Mutating a minibinder against MgrA

The target is the HTH-type transcriptional regulator MgrA from Eubacteriales.

Target sequence: MRRGPSPISKRIRIISNKFRELWDRNLQKYNLTGVQMEVLCYLKCNPDKEIHQREIEYWLQLKNPTVTGILNRLEEKGYITRRRNPDDGRFRIIEVTEKGNQVMEDMGEGARDLDDRIYDCMTDEEQTKLLELLDRILATMTENDGIKDGTDAENQAKKEHHFPDEPEEEKLQQHM

Starting binder: MRPPLSPFSQYLIAYLFYLAKELYEKNGDKEPYEKVKKALQEFFAKGGKDIEILIKAVEELYAQ

All structures and binding outcomes here are computed predictions, with no affinity measurements behind them.

1. The first variant changed the binder by R2→I + K21→E. Loop residue R2 had formed a salt bridge with target E38, and K21, on helix 1, another with target E109. The variant underperformed the starting baseline by a wide margin in silico. I2 kept only a contact with target Q61, and E21 put a negative charge near target E105. Lost attraction and added repulsion probably both hurt.

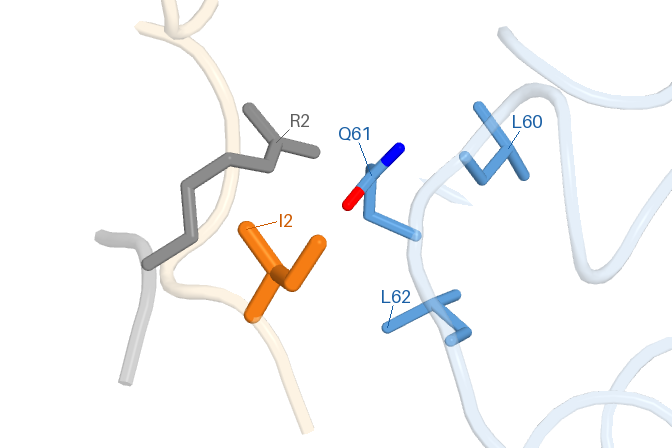
R2→I near target L60, Q61 and L62, with the old binder overlaid on the new pose (old side chain gray, new orange, target blue). These views use one predicted model apiece and draw its polar contacts as dashes; the text follows the consensus of the predictions, so the two can differ.

2. Next came Q10→I + F17→Q + Y33→R + I51→Y. On helix 1, Q10 had hydrogen-bonded to target W23 and F17 had rested on target K44 and M104; the other two had no stable contacts. Predicted binding was essentially unchanged, so the baseline stood. I10 added target E38 and C41 to its neighbors and Y51 reached target E166, while Q17 only grazed the surface. Gains and losses may have canceled.

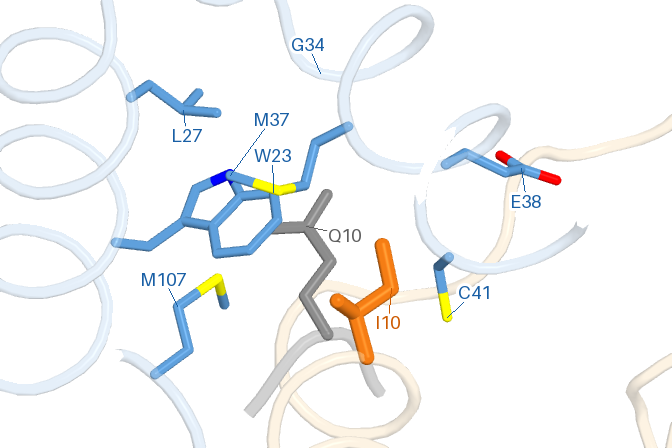
Q10→I among target W23, G34, M37, E38 and C41.

3. R2→K + F8→L + Y11→E + F17→Q altered four contacting residues, including F8, against target F19, and Y11, against target F19, W23, A111 and L114. The predicted loss was large, and the binder could not be placed reliably. Putting a carboxylate into Y11's largely nonpolar site is a plausible cause, though it was not tested alone.

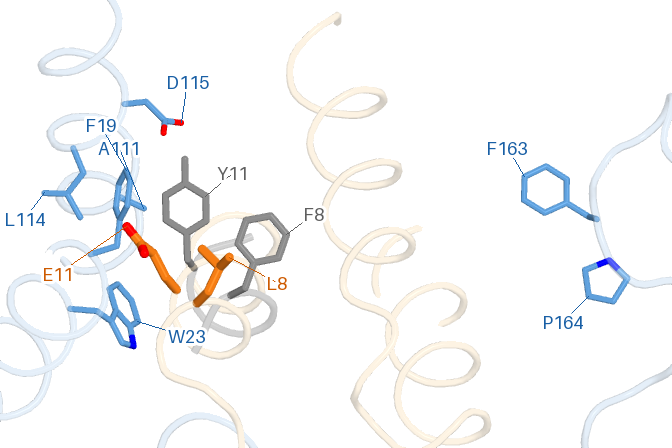
Y11→E and F8→L with target F19, W23, A111, L114 and D115.

4. In Q10→M + A14→V + D29→S + K49→R, the first two positions had bordered target W23, with Q10 also touching target M37 and A14 target M107. The two loop positions had no stable contacts. This variant outperformed in silico and became the baseline. M10 extended to target E38 and C41, and V14 to target M104 and G108. Fuller nonpolar packing likely helped, even though the shifted pose cost R2 its salt bridge.

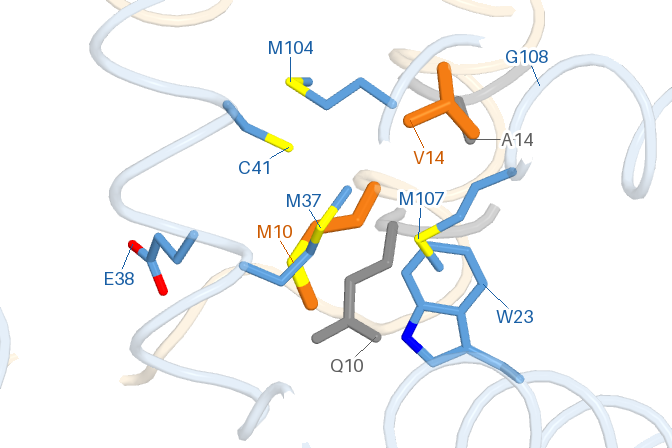
Q10→M and A14→V beside target W23, M37, C41, M104 and M107.

5. S6→N + Y11→F changed a loop serine with no stable partner and removed the hydroxyl that had bonded to the backbone of target A111. A large predicted loss followed. F11 still lay against target F19, W23 and A111, N6 found no partner, and binder V14 left target M104. The missing hydrogen bond is a tempting explanation, but these small contact changes do not account for so large a drop.

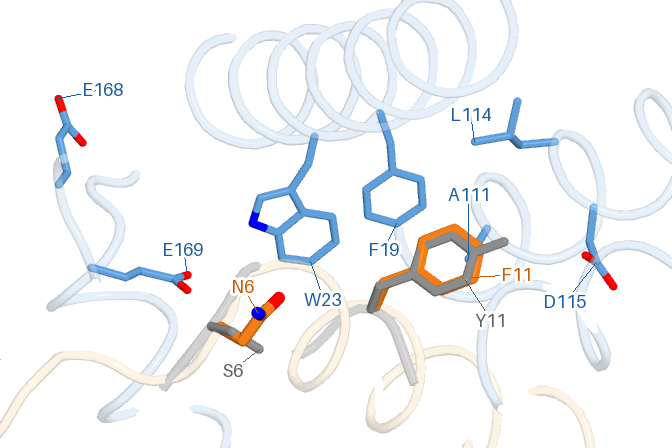
Y11→F and S6→N with target residues including F19, W23 and A111.

6. R2→H + S6→G + K21→S + F44→V replaced S6 and three contacting residues. R2 had touched target W59, L60 and Q61, K21 had paired with target E105, and F44, on helix 2, had met target Y42, C45 and W59. The variant underperformed in silico. H2 retained only Q61, S21 traded the salt bridge for a hydrogen bond, and V44 lost Y42. Shorter side chains apparently covered less of the target.

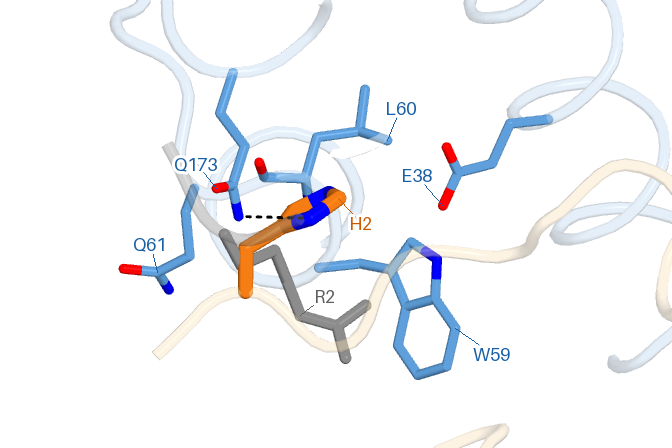
R2→H near target E38, W59, L60 and Q61.

7. M1→Q + Y11→M replaced the binder's first residue, which had touched target L62, and the tyrosine lying against target F19, W23 and A111. The prediction was level with the baseline, which was kept. Q1 disengaged, while M11 held on to F19 and W23 without a hydrogen bond. Position 11 thus seemed able to do without both ring and hydroxyl, so the missing bond alone is unlikely to explain variant 5.

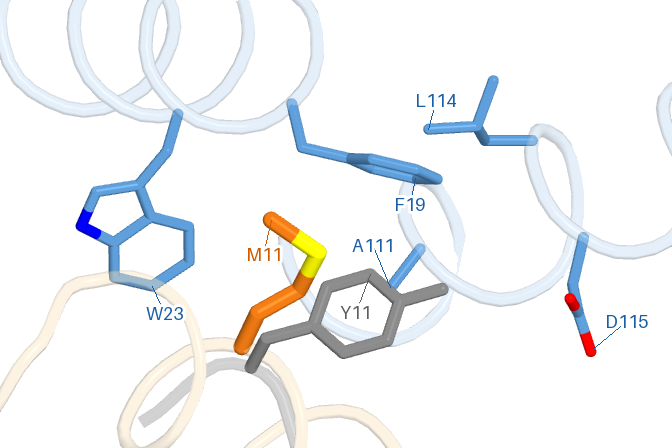
Y11→M beside target F19, W23 and A111.

8. F8→V + Y11→W + Y15→L + K37→L changed both residues touching target F19, along with Y15, hydrogen-bonded to target D115, and K37, paired with target D48. There was no clear predicted change, and the baseline stayed. V8 lost contact, but W11 spread across target L22, W23, A111 and L114. L15 kept target A111 and R112, and L37 met target P47. New packing in a shifted pose may have offset the lost polar bonds.

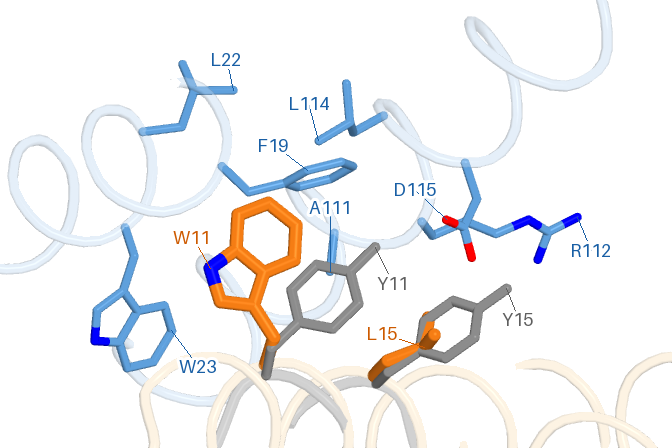
Y11→W and Y15→L among target L22, W23, A111, R112 and L114.

9. P4→H + G47→V altered two loop residues that had only brushed target E38 and W59, respectively. In silico, the variant fell far below the baseline. H4 touched target L60 and hydrogen-bonded to target Q61, but the pose moved, separating binder P7 from target R20 and binder I13 from target C41. Proline and glycine both shape loops, so an altered backbone may have outweighed the new contacts.

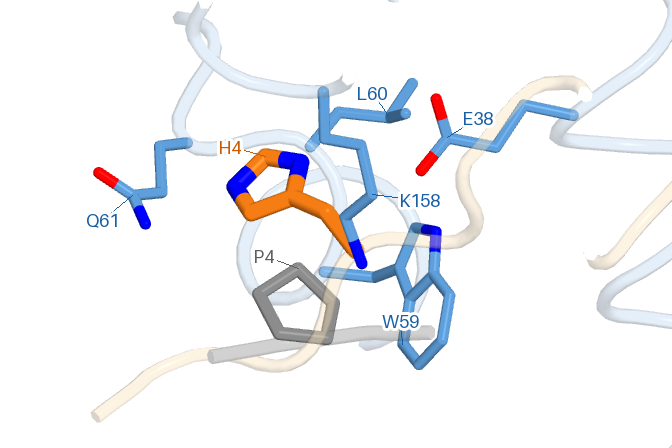
P4→H near target E38, W59, L60 and Q61, with the old binder overlaid on the new pose.

10. K21→F + E52→K replaced the lysine paired with target E105 and reversed a charge on helix 3, which had no stable partner at that position. The result was a large predicted loss. The binder adopted a different pose, with F21 on target K44 and K52 on target T142. Losing a polar partner for E105 may have contributed, as may the charge reversal.

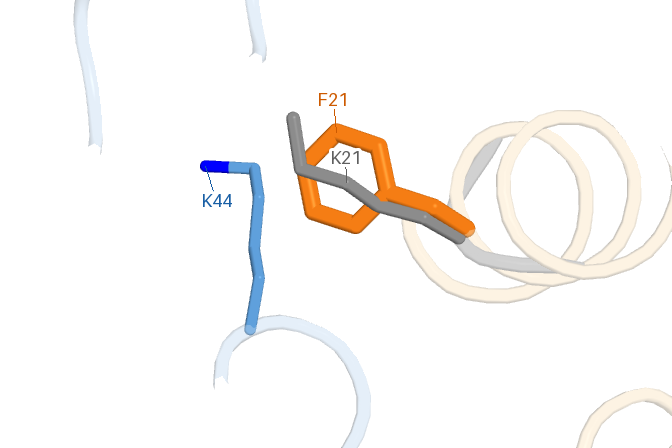
K21→F with target K44, the old binder overlaid on the new pose.

11. L5→Q + M10→I changed a loop leucine lying on target E38 and W59, and the methionine against target W23, M37, E38 and C41. A predicted gain made this the new baseline. Q5 made little contact, and I10 exchanged C41 for target G34. As the pose shifted, binder R2 regained its salt bridge to E38 and bonded to the backbone of target L60. That anchoring may explain the gain, which cannot be assigned to either mutation alone.

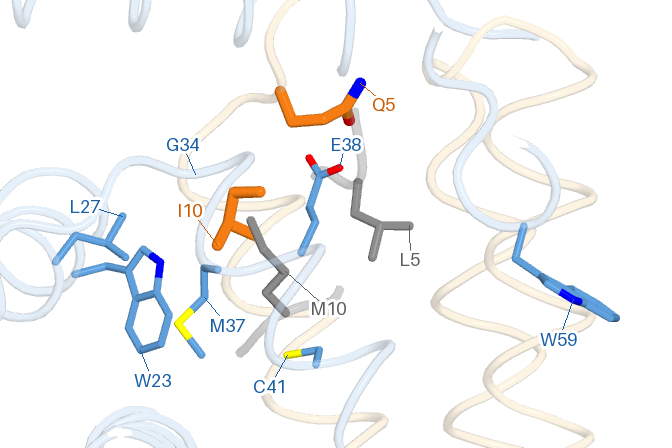
M10→I and L5→Q near target W23, G34, M37, E38 and W59.

12. R2→V + F44→L replaced that arginine and the phenylalanine now resting on target E38, L60 and Q61. The variant underperformed badly in silico. V2 had no lasting contact, and L44 touched only target W59. Both original residues had gripped the same patch, and their smaller replacements probably could not hold it.

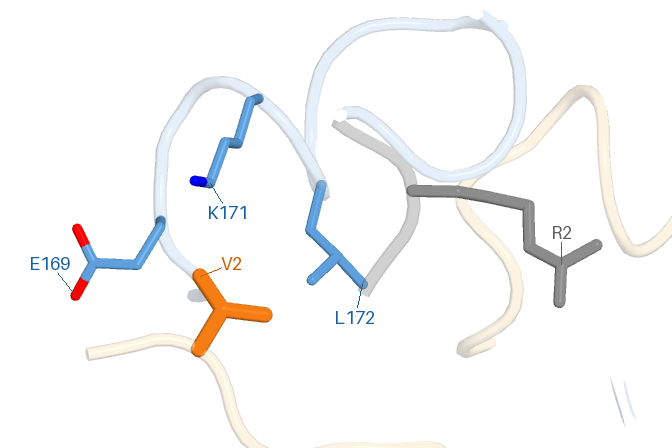
R2→V with target E169, K171 and L172, the old binder overlaid on the new pose.

13. P4→K + Y18→L + Y33→K + F44→K changed a noncontacting proline and three aromatics. Y18 had covered target G108 and R112, Y33 target C45 and P47, and F44 target E38, L60 and Q61. The predicted loss was severe, with no dependable pose. Removing three rings at once likely stripped too much packing from the two helices.

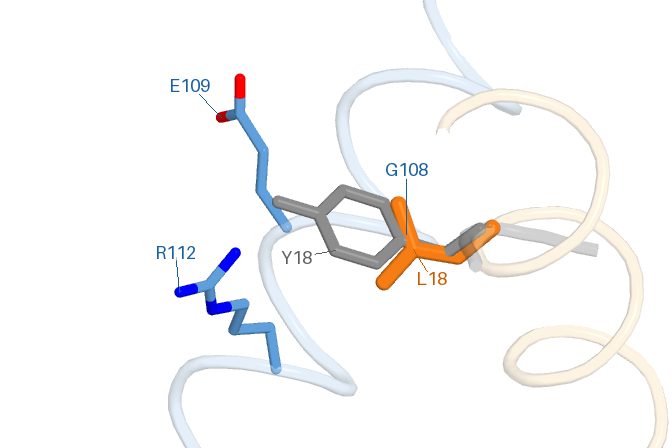
Y18→L by target G108, E109 and R112, with the variant overlaid on the earlier design's pose.

14. P4→L + K21→Y replaced the same proline and the lysine paired with target E105. Predicted binding held steady, leaving the baseline in place. L4 touched target E170, while Y21 lay against E105 and hydrogen-bonded to it. Packing combined with a hydrogen bond could apparently stand in for the salt bridge. Proline also seemed dispensable at position 4 here, which limits the loop explanation for variant 9.

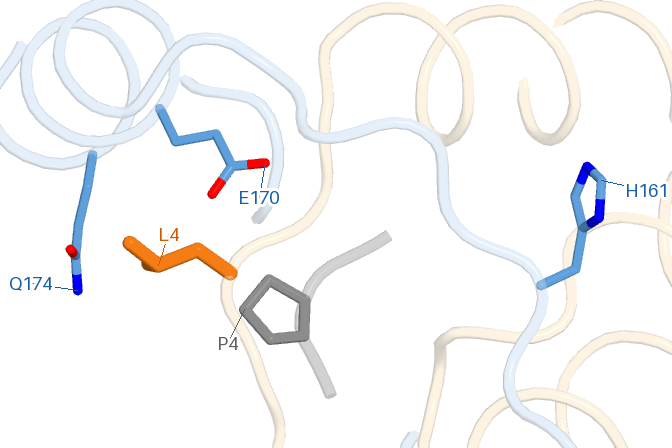
P4→L near target H161, E170 and Q174.

15. P7→S + F17→Y introduced two hydroxyls on helix 1. P7 had touched target R20 and D24, and F17 target C41, K44 and M104. The variant outperformed the baseline in silico and replaced it. S7 kept a backbone hydrogen bond to target W23 and added a bond to D24, while Y17 kept the same neighbors. Binder K30 also bonded to the backbone of target P47. These added polar contacts may underlie the gain.

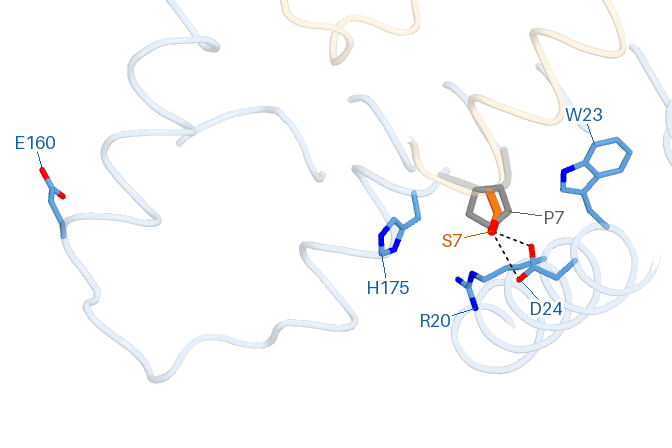
P7→S with target residues including R20, W23 and D24.

16. R2→S + L40→I changed the arginine bound to target E38 and the L60 backbone, plus a helix 2 leucine touching L60. Predicted binding dropped sharply. S2 made no stable contact, I40 moved to target W59, and binder Y24 and K30 both left target P47. Serine was probably too short to hold the loop in place, though I40 may share the blame.

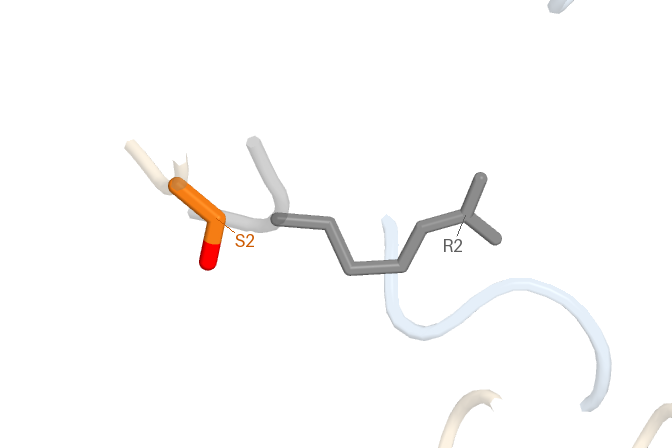
R2→S, with the old binder overlaid on the new pose and no target residue close enough to draw.

17. R2→A + L40→F revisited those two residues, both of which had contacted target L60. This gave a large predicted loss. F40 kept L60 and added target C41, yet A2 made no stable contact. Every replacement of R2 had now accompanied a loss, suggesting that arginine's reach and hydrogen bonding mattered, although it was never mutated alone.

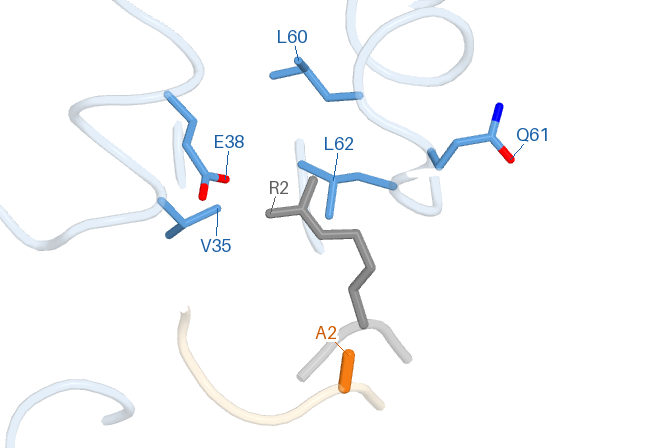
R2→A near target V35, E38, L60, Q61 and L62.

The best design was variant 15, carrying L5→Q + P7→S + Q10→I + A14→V + F17→Y + D29→S + K49→R. It far outperformed the start in silico, with a confidently predicted interface.

Final binder: MRPPQSSFSIYLIVYLYYLAKELYEKNGSKEPYEKVKKALQEFFAKGGRDIEILIKAVEELYAQ

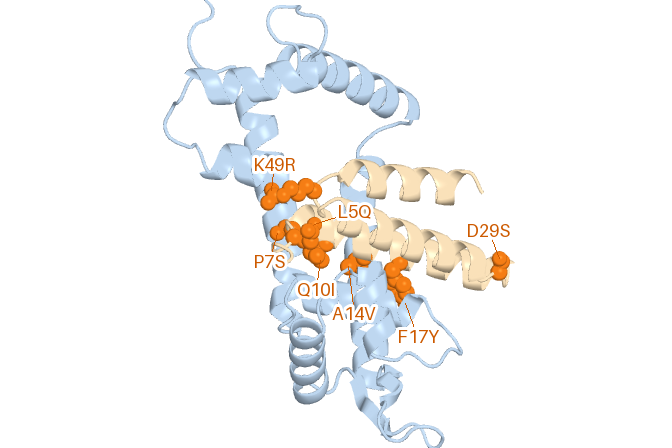
The whole final complex, with the target pale blue, the binder pale orange and side chains that differ from the start as orange spheres.

Against MgrA, the predictions favor a binder whose first helix presents nonpolar side chains, such as I10 and V14, to the target surface around W23, M37, C41 and M107. Binder position 11 suits a bulky residue against target W23: methionine and tryptophan were tolerated in place of tyrosine, though phenylalanine, in its one combination, was not. Polar groups suit the edges, with binder S7 bonding to target D24 and lysine or tyrosine at position 21 facing target E105.

The predictions also favor keeping binder R2 and F44 against target E38, L60 and Q61, and the rings of binder Y17, Y18 and Y33 along the flanks. They argue against shortening position 2 or 44, placing an acid at 11 or 21, or removing several aromatics together. Because every variant combined mutations, each of these preferences remains an inference.